Scientist: The target is a PilZ domain-containing protein from Methylobacterium: MNERRIDERRRKDEAGLIAIDEHTTLPCIIYDISASGVRLILPETALVPDTFILHSACIEGIEVCRVVWRSDETIGATFSRTAA

The starting binder is a nanobody, numbered sequentially along its chain: QVQLQESGGGLVQAGDSLRLSCAASGRTLITGRAGWFRQAPGKEREFVAGIRVLLGNTHYADFVKGRFTISRDNVKNTVYLQMNSLKPEDTAVYYCAAHLRFFGDFGEGDFDYWGQGTQVTVSS

Colleague: None of these binders has been made or assayed, so every structure and binding effect here is a prediction.

Scientist: What does Thr31Arg/Leu54Ile/Phe102Pro do to the nanobody?

Colleague: It brings a large predicted loss. Originally, binder Thr31 in CDR1 touches target Ala15 and Ile29, Leu54 in CDR2 covers target Pro27, Cys28, Ile29 and Pro43, and Phe102 in CDR3 meets target Ile29 while its backbone hydrogen-bonds to target Asp13. The mutant has no reliable pose, and blame cannot be divided among its edits.

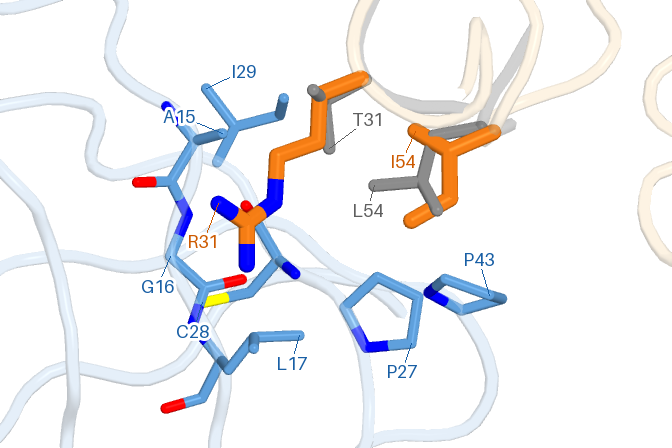
Leu54Ile and Thr31Arg overlaid on the earlier pose near target Ala15, Pro27 and Ile29, with old side chains gray, new ones orange and target residues blue. Dashes in these pictures mark polar contacts in a single prediction; the discussion ignores those that don't recur across predictions.

Scientist: How does Arg101Tyr fare?

Colleague: Predicted affinity is far lower. In CDR3, the binder's Arg101 lies against target Asp13, hydrogen-bonds to its backbone and forms a salt bridge with target Glu14. The mutant cannot be placed with confidence, plausibly because neutral tyrosine offers this acidic patch no countercharge.

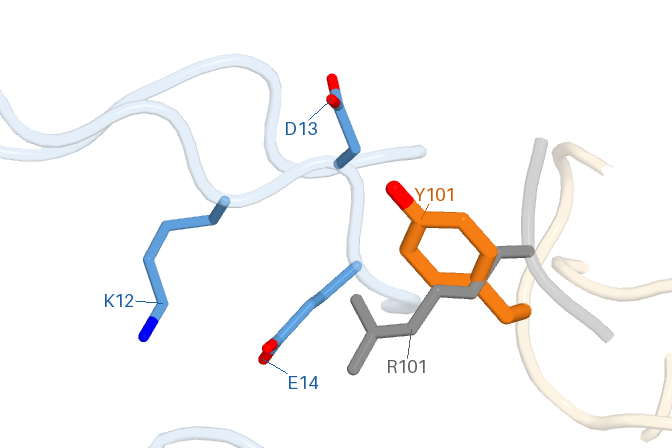
Arg101Tyr beside target Lys12, Asp13 and Glu14.

Scientist: What about Leu54Arg?

Colleague: That is a large predicted loss, with no dependable pose. The target surface under the binder's Leu54, from Pro27 to Ile29 plus Pro43, is nonpolar. Arginine would probably have to bury its charge there without a partner.

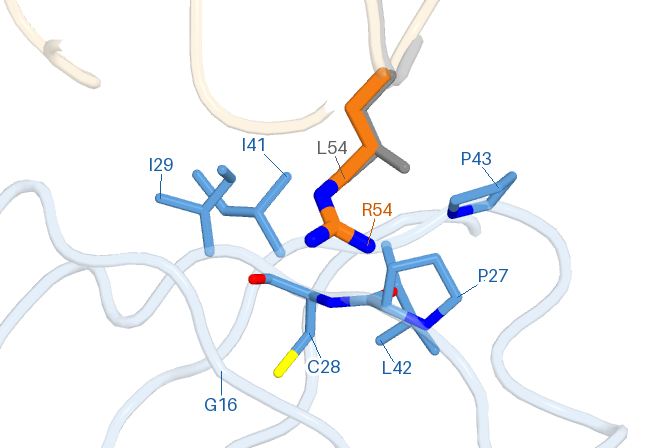
Leu54Arg overlaid on the earlier pose near target Pro27, Cys28, Ile29 and Pro43.

Scientist: And Leu55Phe/Leu100Asp/Arg101Ser?

Colleague: Predicted affinity falls steeply, and the binding arrangement becomes uncertain. In the incumbent, still the starting design, Leu55 in CDR2 rests against target Ile41, Leu42, Pro43 and Glu73, while Leu100 in CDR3 has no lasting contact. Serine cannot replace the salt bridge of binder Arg101, but this mutant isolates no edit.

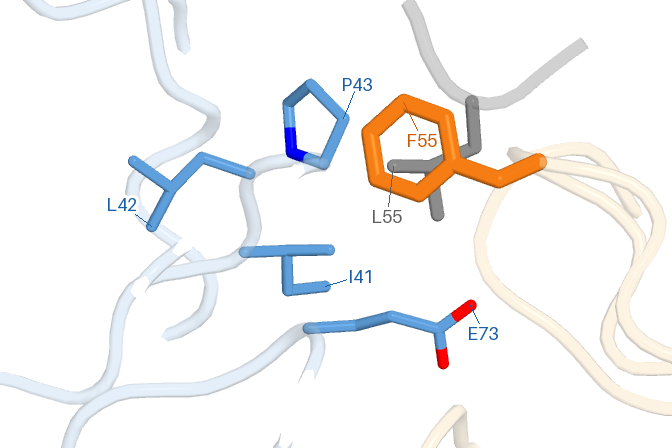
Leu55Phe beside target Ile41, Leu42, Pro43 and Glu73.

Scientist: What happens with Phe102Val?

Colleague: A large predicted loss follows, without a trustworthy pose. Valine is short and branches next to the backbone. It may lose the ring's contact with target Ile29, or disturb the main chain that bonds to target Asp13.

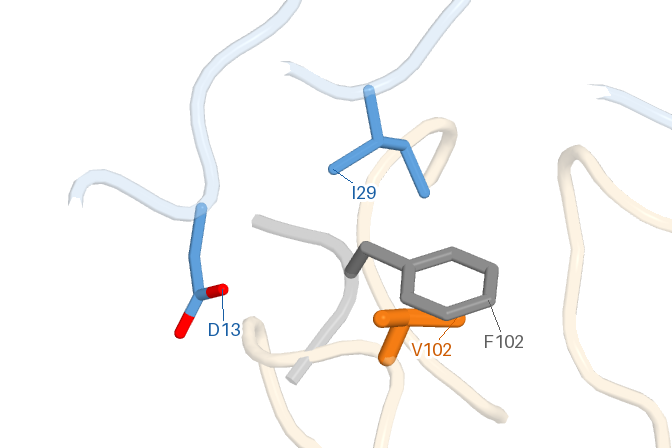
Phe102Val beside target Asp13 and Ile29.

Scientist: How does Ile30Leu compare?

Colleague: Predicted affinity is lower. The binder's Ile30, in CDR1, leans on target Pro27, and with leucine the pose is uncertain. The two side chains are isomers, so shape probably matters here beyond simple hydrophobicity.

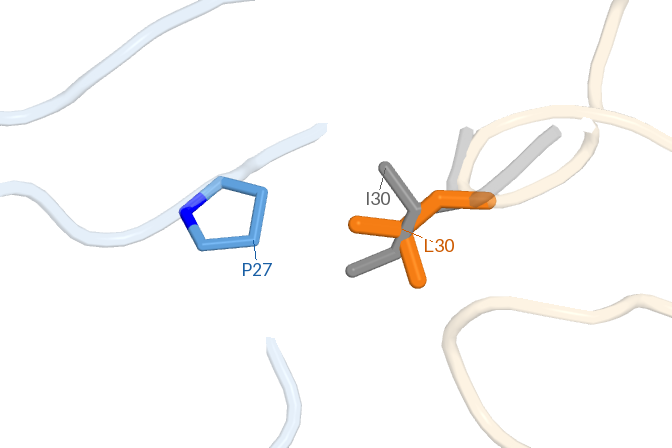
Ile30Leu beside target Pro27.

Scientist: What comes of Phe102His?

Colleague: A predicted gain, and this mutant becomes the incumbent. Like phenylalanine, the binder's His102 touches target Ile29 and bonds through its backbone to target Asp13, so those contacts do not explain the improvement. Perhaps a flat but more polar ring suits a spot between a hydrophobic residue and an acidic one.

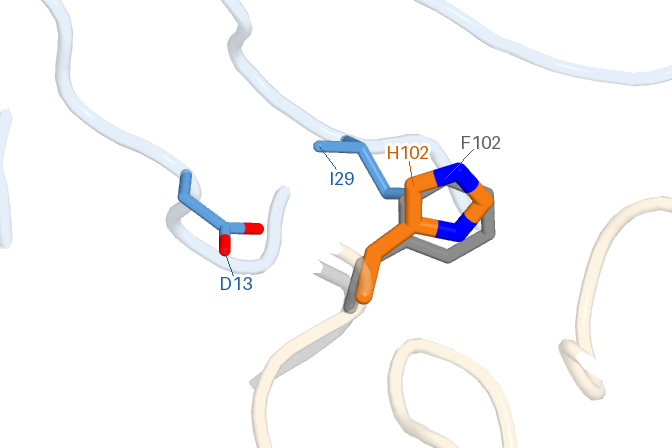
Phe102His beside target Asp13 and Ile29.

Scientist: With His102 in the binder, what does Leu54Ile do?

Colleague: It lowers predicted affinity. Isoleucine still touches target Cys28 and Ile29 but gives up Pro27 and Pro43. Leucine branches farther from the backbone, which seems to let it span the whole patch.

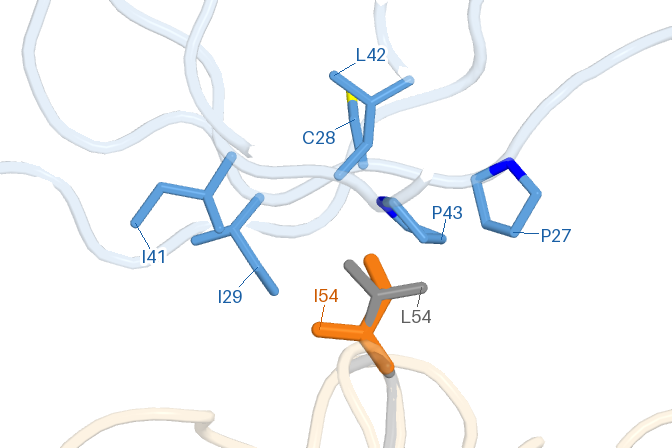
Leu54Ile near target Pro27, Cys28, Ile29 and Pro43.

Scientist: And Thr31Pro?

Colleague: The predicted loss is large, and no pose is convincing. The binder's Thr31 sits against target Ala15 and Ile29, both in strands. Proline restricts the backbone and removes its amide hydrogen, so it may bend CDR1 away from that surface.

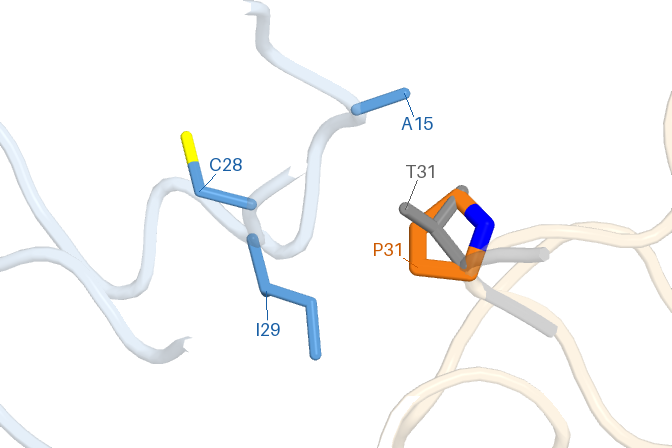
Thr31Pro beside target Ala15, Cys28 and Ile29.

Scientist: What about Thr31Met?

Colleague: Predicted affinity is again much lower, with the binder's placement unresolved. Methionine looks chemically compatible with target Ala15 and Ile29, so the old contacts give no clear reason. A longer nonpolar side chain is apparently not enough.

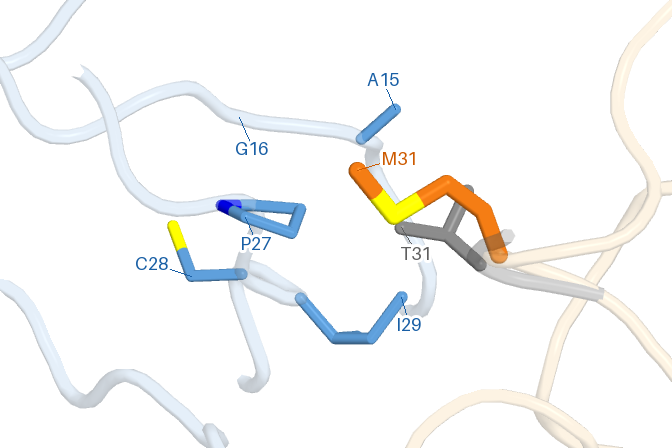
Thr31Met near target Ala15, Pro27 and Ile29.

Scientist: How does Ile30Tyr/Arg101His/His102Thr turn out?

Colleague: As a large predicted loss, lacking a reliable pose. The edits alter the binder's contacts with target Pro27, Glu14 and Ile29 all at once. Histidine is mostly neutral and would be a poor salt-bridge partner at binder position 101, though any of the edits could be responsible.

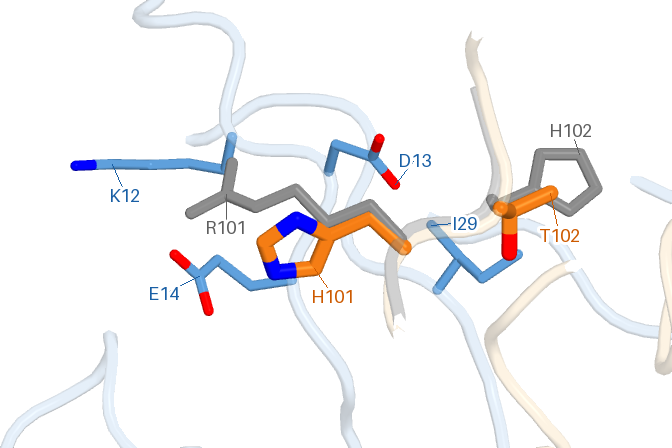
Arg101His and His102Thr overlaid on the earlier pose near target Asp13, Glu14 and Ile29.

Scientist: And Arg101His/His102Leu/Phe103Lys?

Colleague: Predicted affinity drops sharply, and the pose is in doubt. The incumbent's Phe103, in CDR3, nestles against target Asp13, Tyr31 and Ile41, with a backbone hydrogen bond to Asp13. Lysine puts a charge into that partly nonpolar site while both preceding binder residues change too, so the cause cannot be singled out.

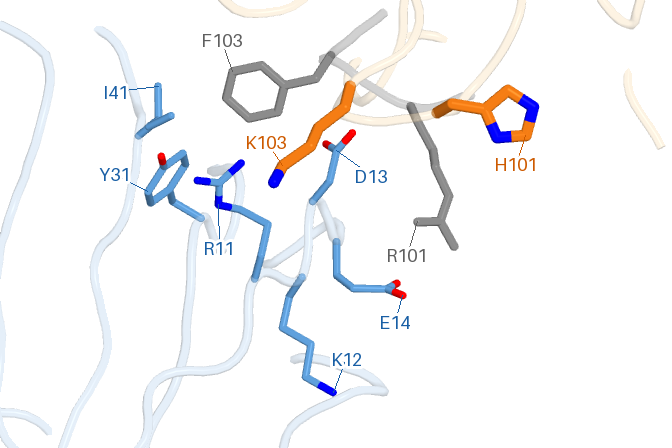
Phe103Lys and Arg101His overlaid on the earlier pose near target Asp13, Glu14, Tyr31 and Ile41.

Scientist: What does Leu54Trp/Arg101Ile/Phe103Leu give?

Colleague: A large predicted loss, with no well-defined complex. The binder gains bulk where it faces target Pro27 and Pro43, loses its charge opposite Glu14, and loses the ring against Tyr31. Each change could plausibly contribute.

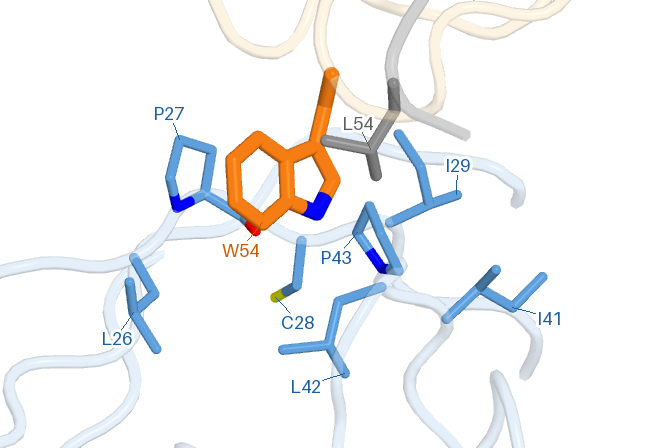
Leu54Trp near target Pro27, Cys28, Ile29 and Pro43.

Scientist: What about Leu55Phe alone?

Colleague: Predicted affinity is far below the incumbent's, and the pose is unreliable. The binder's leucine fits against target Ile41, Leu42, Pro43 and Glu73, where a rigid, larger ring may not have room. This edit could therefore account for the earlier loss with Leu55Phe/Leu100Asp/Arg101Ser, though it does not clear the other edits.

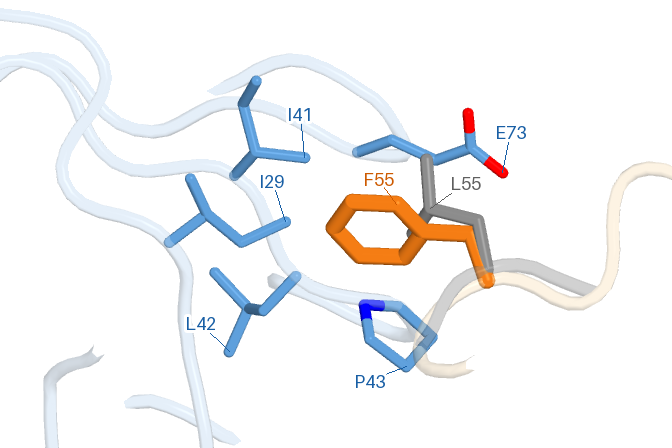
Leu55Phe overlaid on the earlier pose near target Ile41, Leu42, Pro43 and Glu73.

Scientist: How does Phe103Met do?

Colleague: It causes a large predicted loss. Methionine keeps the backbone hydrogen bond to target Asp13 and still touches Asp13 and Tyr31, but no longer reaches target Ile41. That suggests the broad ring is needed to fill the site, and the backbone bond alone cannot compensate.

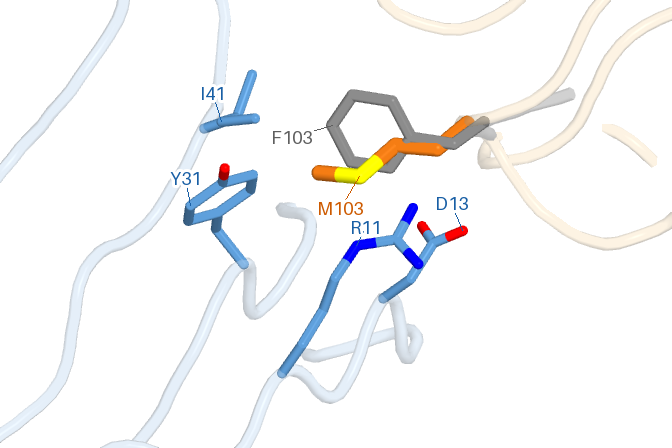
Phe103Met near target Asp13, Tyr31 and Ile41.

Scientist: And Thr31Phe/Ala34Ser/Arg101Lys?

Colleague: Predicted affinity is higher, so all three edits join His102 in the new incumbent. Binder Phe31 keeps threonine's contacts with target Ala15 and Ile29 and extends to Pro27 and Cys28. Lys101 preserves the salt bridge to target Glu14 and the contact with Asp13. It also hydrogen-bonds to the Asp13 backbone, as arginine does in the starting design but not in the Phe102His mutant. At binder position 34, in CDR1, neither residue steadily touches the target. Wider nonpolar coverage and the recovered bond could both help, but no edit can take the credit alone.

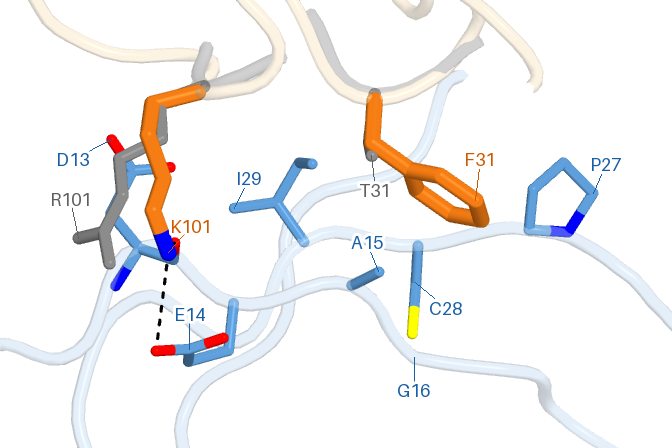
Thr31Phe and Arg101Lys near target Asp13, Glu14, Ala15, Pro27, Cys28 and Ile29.

Scientist: From there, what does Phe31Leu do?

Colleague: The result is a large predicted loss. Leucine retains only target Ala15, letting go of Pro27, Cys28 and Ile29. The binder's Ile30 and Leu54 also lose touch with target Pro27, so the ring seems to help seat its neighbors. This shows that phenylalanine matters in the incumbent, without proving that it caused the preceding gain.

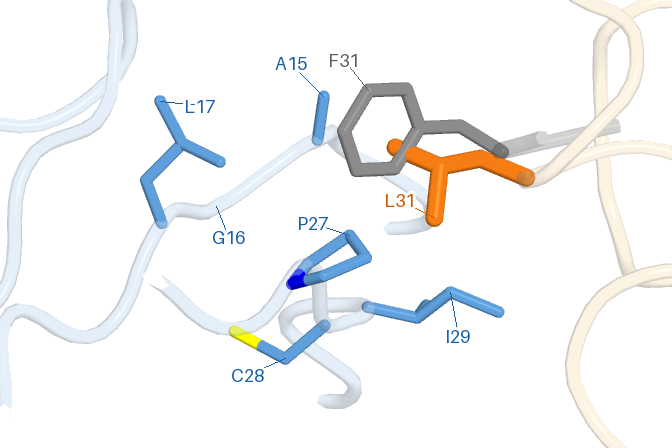
Phe31Leu near target Ala15, Pro27, Cys28 and Ile29.

Scientist: What about Leu100Asp by itself?

Colleague: It yields a predicted gain and is carried into the incumbent. Neither leucine nor aspartate makes a persistent contact with the target, so the interface offers no explanation, though an effect on the shape of CDR3 is possible. The same edit appears in the losing Leu55Phe/Leu100Asp/Arg101Ser mutant, a reminder that an edit cannot be judged by its companions.

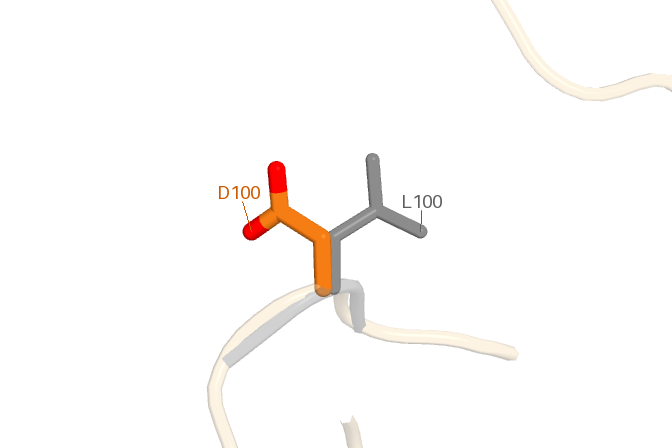
Leu100Asp, with no target residue close enough to be drawn.

Scientist: And Leu54Trp on its own?

Colleague: Predicted affinity is much lower, and the binder has no credible placement. Tryptophan is probably too bulky for the space leucine fills among target Pro27, Cys28, Ile29 and Pro43. Since isoleucine and arginine also lose here, the site appears to select for both shape and nonpolar character.

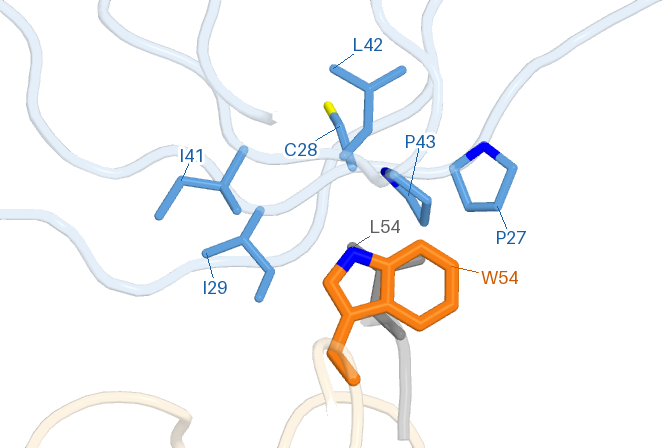
Leu54Trp near target Pro27, Cys28, Ile29 and Pro43.

Scientist: Which design comes out best overall?

Colleague: The one carrying Thr31Phe/Ala34Ser/Leu100Asp/Arg101Lys/Phe102His. Its predicted affinity is far higher than the starting nanobody's, and its interface is modelled with confidence. Its sequence is: QVQLQESGGGLVQAGDSLRLSCAASGRTLIFGRSGWFRQAPGKEREFVAGIRVLLGNTHYADFVKGRFTISRDNVKNTVYLQMNSLKPEDTAVYYCAAHDKHFGDFGEGDFDYWGQGTQVTVSS

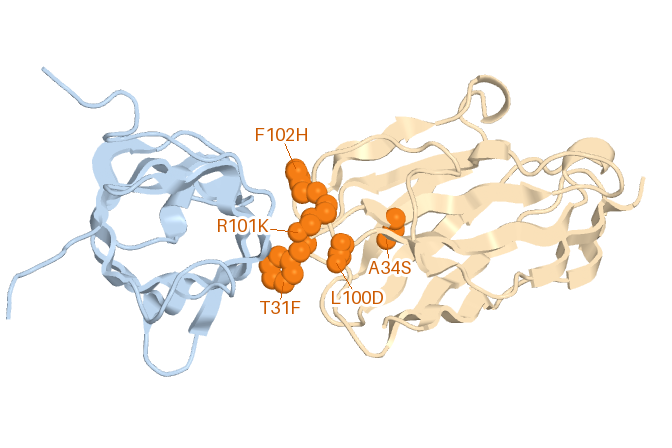
The whole final complex, with the target pale blue, the binder pale orange and the side chains that differ from the start as orange spheres.

Scientist: So what does this target want from a binder?

Colleague: The predictions favor closely fitted nonpolar side chains over the target's strands. At binder position 31 that means a phenylalanine ring spanning target Ala15 and Pro27 through Ile29, with Ile30 beside it on Pro27. It also means leucine at binder positions 54 and 55, the first reaching from target Pro27 to Pro43 and the second covering Ile41 through Pro43 and Glu73.

At the target's acidic Asp13 and Glu14, they favor a positive side chain, lysine or arginine, at binder position 101, followed by two rings whose backbones bond to Asp13. Histidine is preferred at 102, against target Ile29, and phenylalanine at 103, against target Tyr31 and Ile41. Binder Asp100 is favored without any steady contact, while the value of Ser34 is unresolved.

The predictions argue against removing the charge at binder position 101, giving up the rings at 31, 102 or 103, putting larger rings at 54 or 55, and adding charge at 54. Even swapping leucine and isoleucine at 30 or 54 brings a predicted loss, so matching the target's shape appears to matter as much as matching its chemistry.